# Editing a minibinder against a Bacteroidota ABM domain-containing protein

The target was an ABM domain-containing protein from Bacteroidota, possibly a single domain of it.

Target sequence: MSNIQVTAKFKIHPGKEEAFKELAQACMASVKEKDTGTLQYDWYFSQDGSECRVRETYTNSNAVLAHVTNLGPLFGQVLELSEFTPEIYGDASDALVGVVEAFSPEVFAQYQGL

Starting binder, 75 residues: MSEEERELEEIQEEILEALKEGDYSGFRKKQKELAKAYKAYRKSGSPSGGRSALELFEFIMMLIPEVLAYEKENQ

The two are predicted to dock like this:
Amino acid sequence: MSNIQVTAKFKIHPGKEEAFKELAQACMASVKEKDTGTLQYDWYFSQDGSECRVRETYTNSNAVLAHVTNLGPLFGQVLELSEFTPEIYGDASDALVGVVEAFSPEVFAQYQGL
Amino acid sequence: MSEEERELEEIQEEILEALKEGDYSGFRKKQKELAKAYKAYRKSGSPSGGRSALELFEFIMMLIPEVLAYEKENQ
Repeated sequence: MSNIQVTAKFKIHPGKEEAFKELAQACMASVKEKDTGTLQYDWYFSQDGSECRVRETYTNSNAVLAHVTNLGPLFGQVLELSEFTPEIYGDASDALVGVVEAFSPEVFAQYQGL
Repeated sequence: MSEEERELEEIQEEILEALKEGDYSGFRKKQKELAKAYKAYRKSGSPSGGRSALELFEFIMMLIPEVLAYEKENQ
């Protein structure tokens, strides 16, 4: 079973940048407290602060779904402040792809790697 | 409840029915319909004001156990 990587892409609504960062801190605290299958959860902002990328690594597809469950309403609040587009890398399960379909994800299977 | 809210609720009910009936391709198709409906709704600035990204995510969270149950029974 191989890891799943996710890049969560956010375009932050104008004027919501500080509120978004407060939610980002809450999301990181949730991962630290609740997640067991999250191996990477790193938040990056563009130079002008209007866009955010979160680089995420999970032990498997179910760990992604568990992360979503653990975040709960926090992620919904993040979605209120931004436009979200996920990129999913790896052998994503049918369950994962089916759940995230509502977010119009880009899904990439691994070809080869080191 | 507004007409837009009723429409979104109908799509959500159809999604759950498709999973309960074991119609995974129908479920995937309806998830795409939900995605389009929410995008259009958010862009329009609908005066109903009823649906938000938070409400969409709450549905997704409720959906997770149903999809996992379906996968377990069919794997």

The binder's second helix lay mainly along target residues Asp94 to Ser104. Its third helix covered the target's helical surface from Leu65 to Glu80 and also reached Ala95, Val99 and Phe103. All structures and binding effects here were model predictions, and experiments might show otherwise.

## p.Gln31Lys

Binder Gln31, in helix 2, hydrogen-bonded to the backbone of target Gly98 and Val99 and lay against Glu101. In the p.Gln31Lys variant, predicted recognition of the target was poorer than in the starting design, which remained the running best. Lysine touched target Gly98 and Glu101 without those bonds, and binder Arg28 lost its salt bridge to Glu101. A charge here probably disturbed the neighboring contacts.

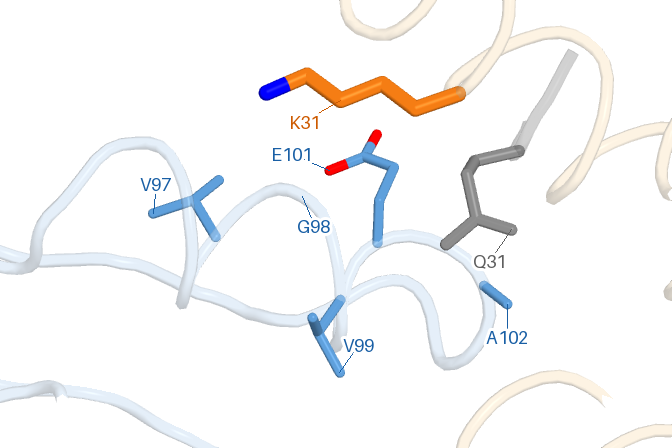
The p.Gln31Lys edit near target Gly98, Val99 and Glu101, with the old side chain gray, the new one orange and target residues blue. The close-ups each come from a single predicted structure, whose polar contacts are dashed; some don't hold up in repeat predictions, and the text doesn't count them.

## p.Ala35Leu and p.Glu71Met

Binder Ala35 rested on target Ala102, while Glu71, in helix 3, grazed target Ser93, Asp94 and Ala95. With both edits, the binder's predicted hold loosened. No reliable pose emerged; leucine may have crowded Ala102, but neither edit could be blamed alone.

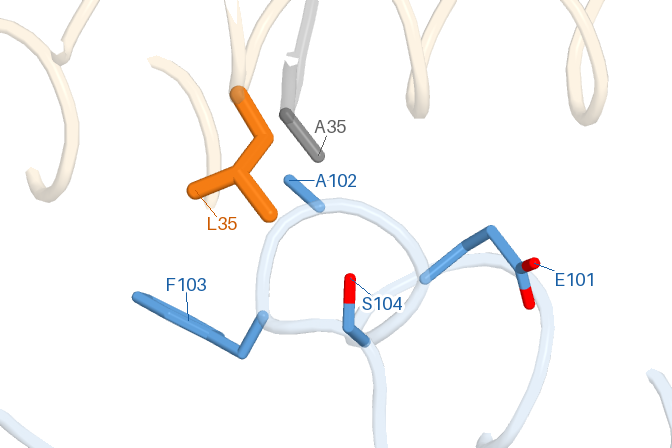
The p.Ala35Leu edit beside target Ala102 and Ser104.

## p.Arg42Asp

Binder Arg42, in helix 2, hydrogen-bonded to the backbone of target Ser82 and formed a salt bridge with Glu83. The p.Arg42Asp variant was predicted to bind about as well and was not kept. Aspartate made no stable contact, and binder Lys39 lost its hydrogen bond to target Ser104. These polar links apparently mattered little, or were offset by new packing from binder Leu56 and Ile60.

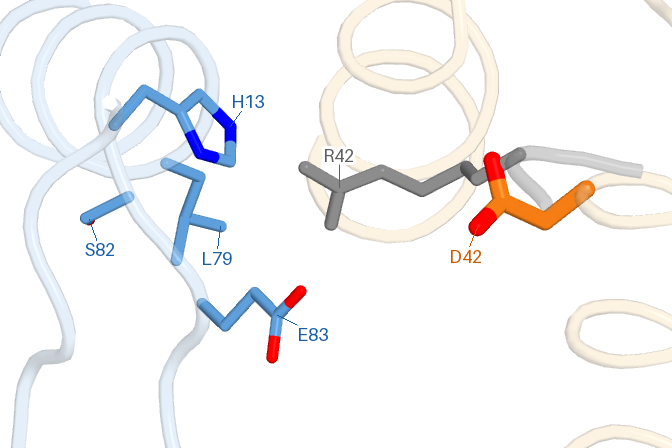
The p.Arg42Asp edit near target Ser82 and Glu83.

## p.Tyr24Trp

Binder Tyr24, in helix 2, leaned on target Asp94 and hydrogen-bonded to its backbone. What followed from p.Tyr24Trp was a predicted enhancement of binding, making this design the running best. Tryptophan gave up the bond but covered target Asp94, Ala95 and Gly98. Its broad ring probably suited the flat surface left by small alanine and glycine.

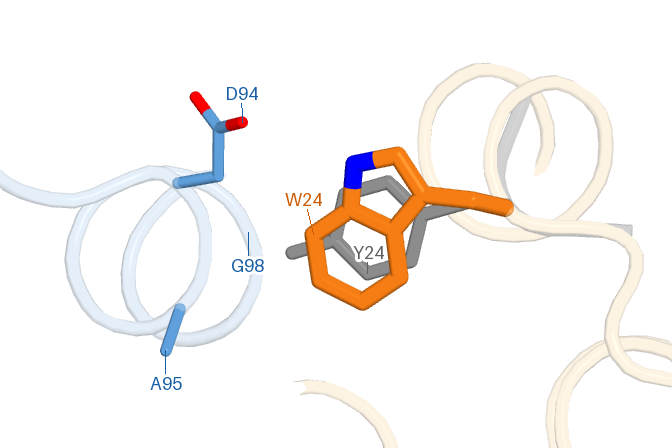
The p.Tyr24Trp edit beside target Asp94, Ala95 and Gly98.

## p.Arg42Glu

Binder Arg42 now bonded to the backbone of target Leu79 and Ser82 and paired with Glu83. In the p.Arg42Glu variant, computed recognition roughly equaled that of the running best, which stood. Like aspartate, glutamate found no lasting partner, again suggesting that the positive charge was dispensable.

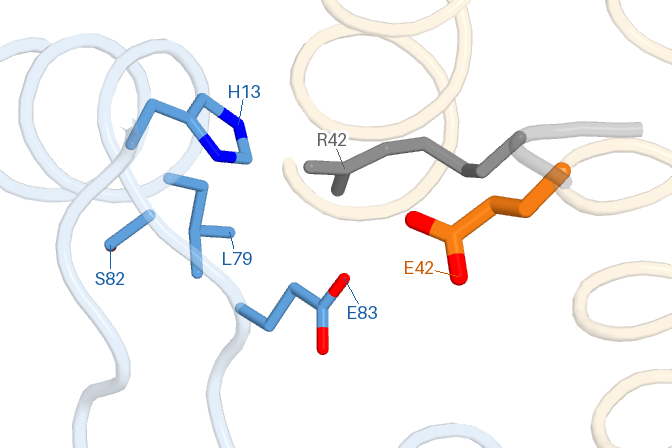
The p.Arg42Glu edit near target Leu79, Ser82 and Glu83.

## p.Trp24Tyr and p.Lys39Leu

Binder Trp24 covered target Asp94, Ala95 and Gly98, and Lys39, in helix 2, hydrogen-bonded to target Ser104. With both edits, the modelled hold loosened greatly, and the binder could not be placed with confidence. Returning to tyrosine presumably surrendered the earlier gain. Leucine may have added harm, although the Lys39 bond had been lost before without evident cost.

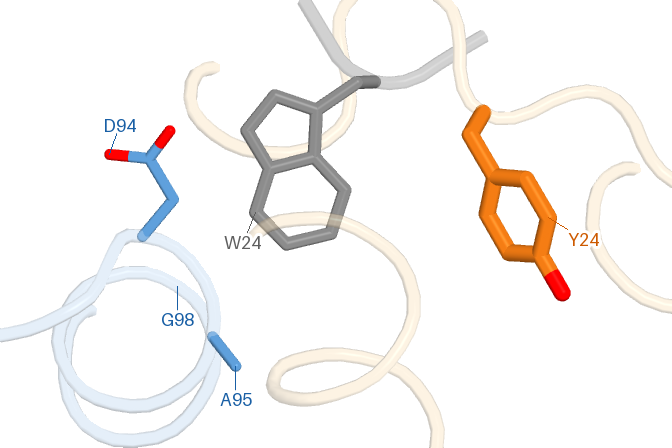
The p.Trp24Tyr edit near target Asp94, Ala95 and Gly98, with the variant overlaid on the earlier design's pose.

## p.Phe27Pro

Binder Phe27, in helix 2, lay over target Gly98. The p.Phe27Pro variant was predicted to bind far worse. Its pose was uncertain, but proline removed an aromatic face and, lacking a backbone amide hydrogen, probably distorted the helix.

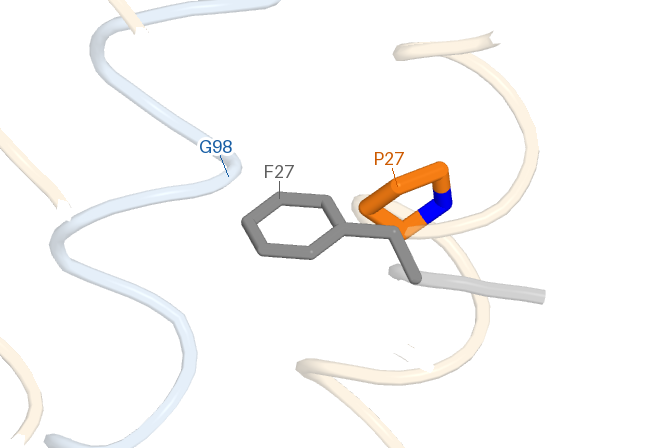
The p.Phe27Pro edit opposite target Gly98.

## p.Leu54Met

Binder Leu54, in helix 3, touched target Pro73 and Gly76. The p.Leu54Met edit had no net effect on predicted binding and was set aside. Methionine reached target Gly76, Gln77 and Glu80, apparently trading one patch for an equivalent one.

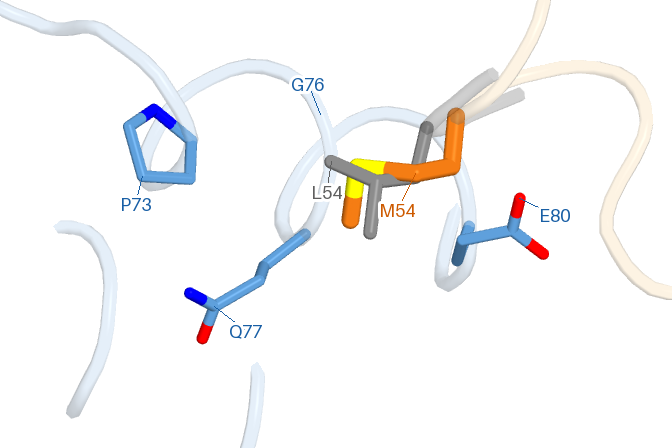
The p.Leu54Met edit among target Pro73, Gly76, Gln77 and Glu80.

## p.Phe57Gln

Binder Phe57, in helix 3, contacted target Val68, Gly72, Phe75, Gly76 and Leu79. In the p.Phe57Gln variant, predicted recognition was greatly improved, and this design became the running best. Glutamine kept contact with target Gly72, Phe75 and Gly76 and hydrogen-bonded to the Gly72 backbone. Glycine leaves its backbone accessible, so a slim polar side chain may have suited this spot better than a bulky ring.

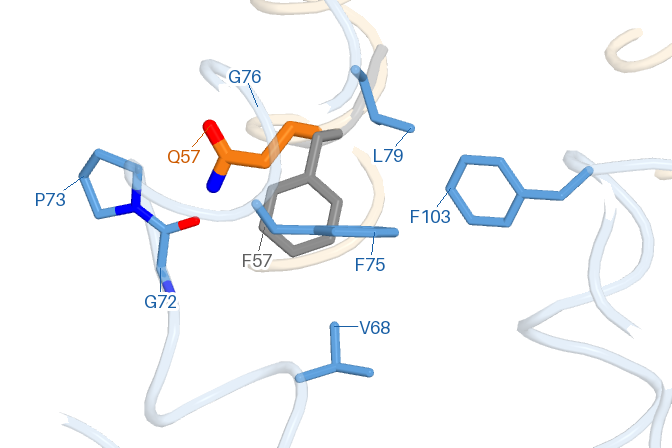
The p.Phe57Gln edit facing target Gly72, Phe75 and Gly76.

## p.Glu71Asp

Binder Glu71 rested against target Ala95. With p.Glu71Asp, the computed hold loosened. Aspartate still touched Ala95, leaving the loss unexplained by contacts; its weaker preference for helices may have contributed.

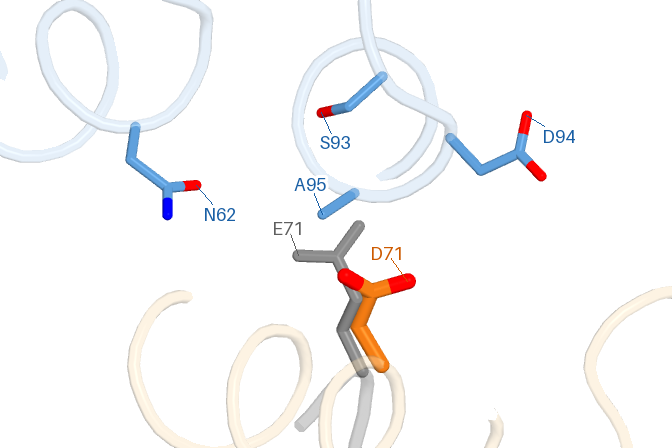
The p.Glu71Asp edit near target Asp94 and Ala95.

## p.Ile64Glu

Binder Ile64, in helix 3, nestled among target Leu65, Val68 and Val99. The p.Ile64Glu variant was expected to bind far worse. No trustworthy pose was found, probably because burying a charge among hydrophobic side chains is costly.

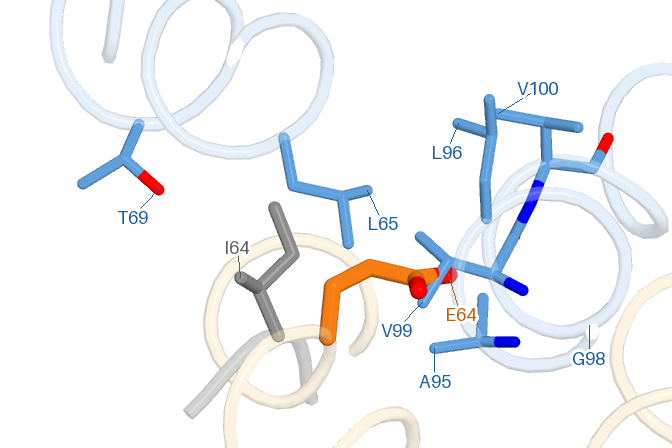
The p.Ile64Glu edit near target Leu65 and Val99, with the variant overlaid on the earlier design's pose.

## p.Ala53Val

Binder Ala53, in helix 3, sat against target Leu79 and Glu80. The p.Ala53Val edit brought a predicted impairment of binding. Valine touched only Leu79, and binder Gln57 no longer packed against target Gly72. The branched side chain may have nudged the helix out of place.

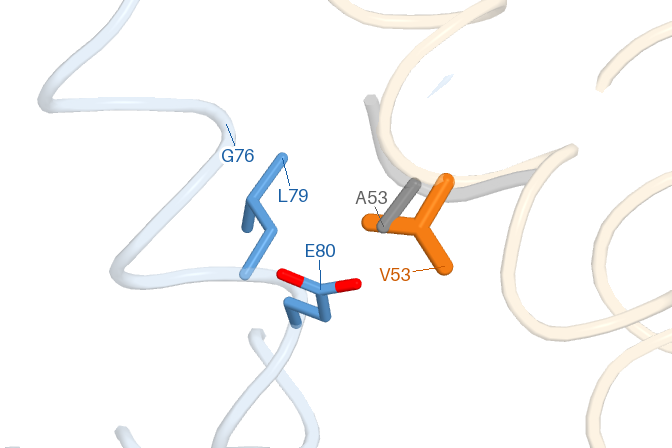
The p.Ala53Val edit beside target Leu79 and Glu80.

## p.Ala35Gly

Binder Ala35 met target Ala102 through its methyl group. In the p.Ala35Gly variant, modelled recognition was about equal to that of the running best, so alanine stayed. Glycine only brushed Ala102, suggesting that the methyl contact contributed little.

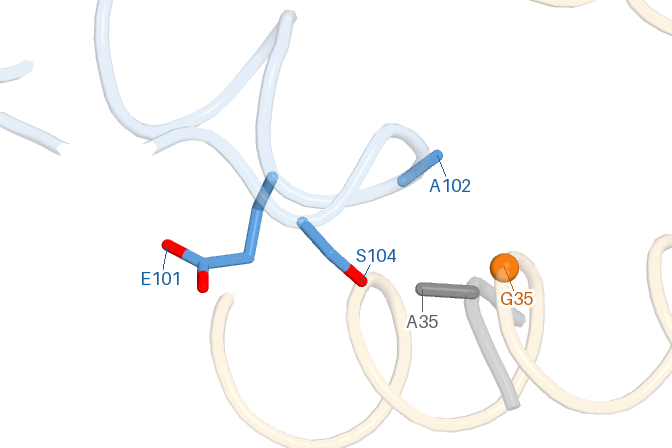
The p.Ala35Gly edit opposite target Ala102.

## p.Ala53Pro

Binder Ala53 still adjoined target Leu79 and Glu80. With p.Ala53Pro, the predicted hold loosened. Proline preserved these contacts, so they did not explain the decline. Like valine, it is bulkier than alanine and may have fitted the helix less comfortably.

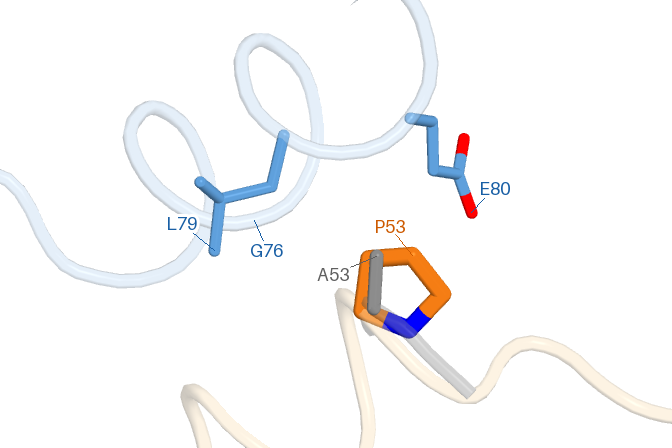
The p.Ala53Pro edit beside target Leu79 and Glu80.

## p.Lys32Asp

Binder Lys32, in helix 2, lay against target Glu101. The p.Lys32Asp variant was predicted to bind far worse. Aspartate made no persistent contact, and its negative charge probably repelled Glu101, where lysine had offered attraction.

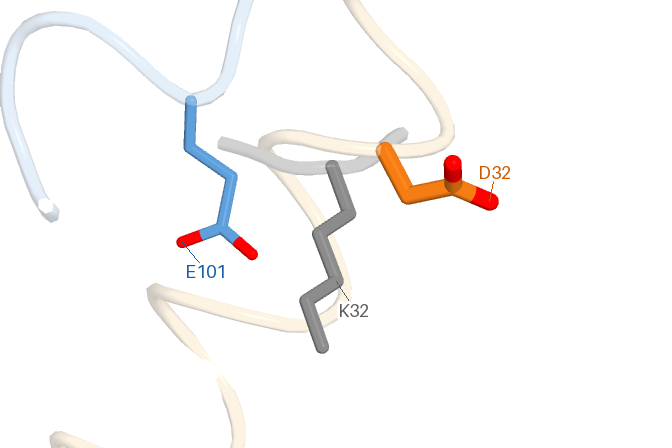
The p.Lys32Asp edit near target Glu101.

## p.Ala35Val

Binder Ala35 faced target Ala102 at close range. What followed from p.Ala35Val was a large predicted impairment. Valine still touched Ala102, but binder Gln31 lost its hydrogen bond to the backbone of target Val99. Taken with the glycine result, this suggested a gap too narrow for extra bulk.

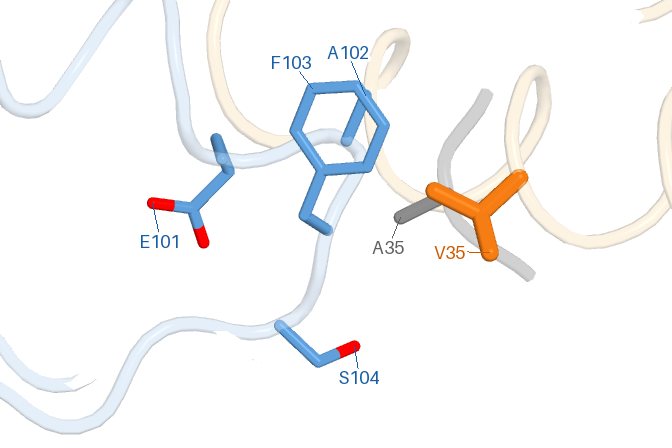
The p.Ala35Val edit beside target Glu101, Ala102 and Phe103.

## p.Gln31Met and p.Met61Gln

Binder Gln31 bonded to the backbone of target Gly98 and Val99 and touched Glu101, while Met61, in helix 3, contacted target Thr69 and Gly72. In the doubly edited variant, predicted recognition improved over the running best, and both edits were kept. Methionine packed against target Val99, Glu101 and Ala102, and the new glutamine touched target Val68 and hydrogen-bonded to its backbone. Binder Gln57 lost its packing against target Gly72. Neutral packing at 31, the backbone bond at 61, or both may have produced the gain.

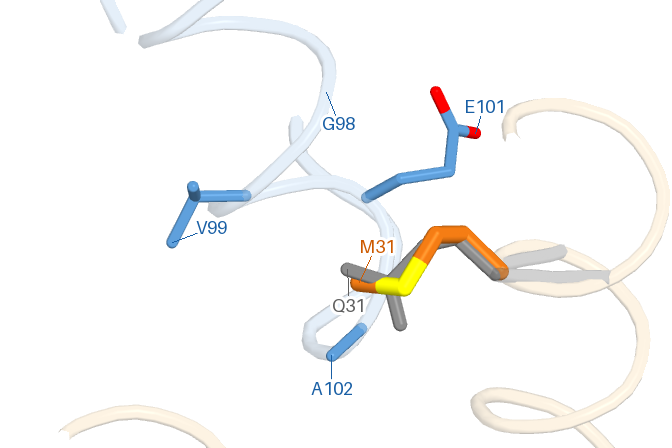
The p.Gln31Met edit beside target Val99, Glu101 and Ala102.

## The resulting design

The best design overall carried p.Tyr24Trp, p.Gln31Met, p.Phe57Gln and p.Met61Gln. It was predicted to bind far better than the starting design, with a confidently modelled interface.

Final sequence: MSEEERELEEIQEEILEALKEGDWSGFRKKMKELAKAYKAYRKSGSPSGGRSALELQEFIQMLIPEVLAYEKENQ

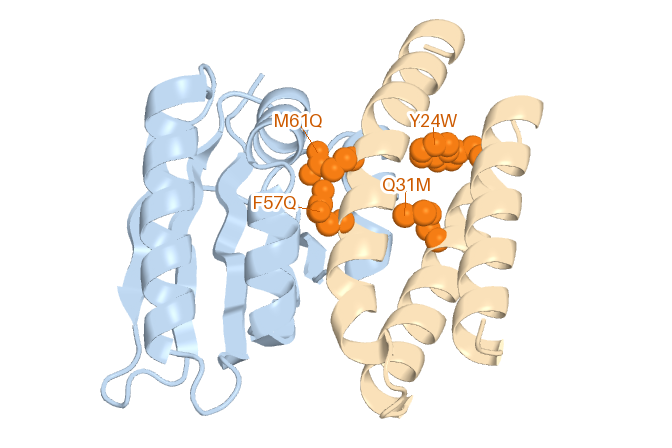
The final complex, with the target pale blue, the binder pale orange and side chains that differ from the start shown as orange spheres.

## What this target wants from a binder

On binder helix 2, the predictions favored tryptophan at 24 and phenylalanine at 27 over target Gly98, and lysine at 32 beside target Glu101. Position 35, opposite target Ala102, needed to stay as small as alanine or glycine.

On helix 3, they favored hydrophobic isoleucine at 64 against target Leu65, Val68 and Val99, and glutamine at 57 to bond with the backbone of target Gly72. Alanine was preferred at 53, and glutamate over aspartate at 71. Methionine at 31 and glutamine at 61 were supported only as a pair, while positions 42 and 54 tolerated the replacements tried.

The predictions argued against acidic side chains at binder positions 32 and 64, lysine at 31, proline at 27 or 53, and added bulk at 35 or 53.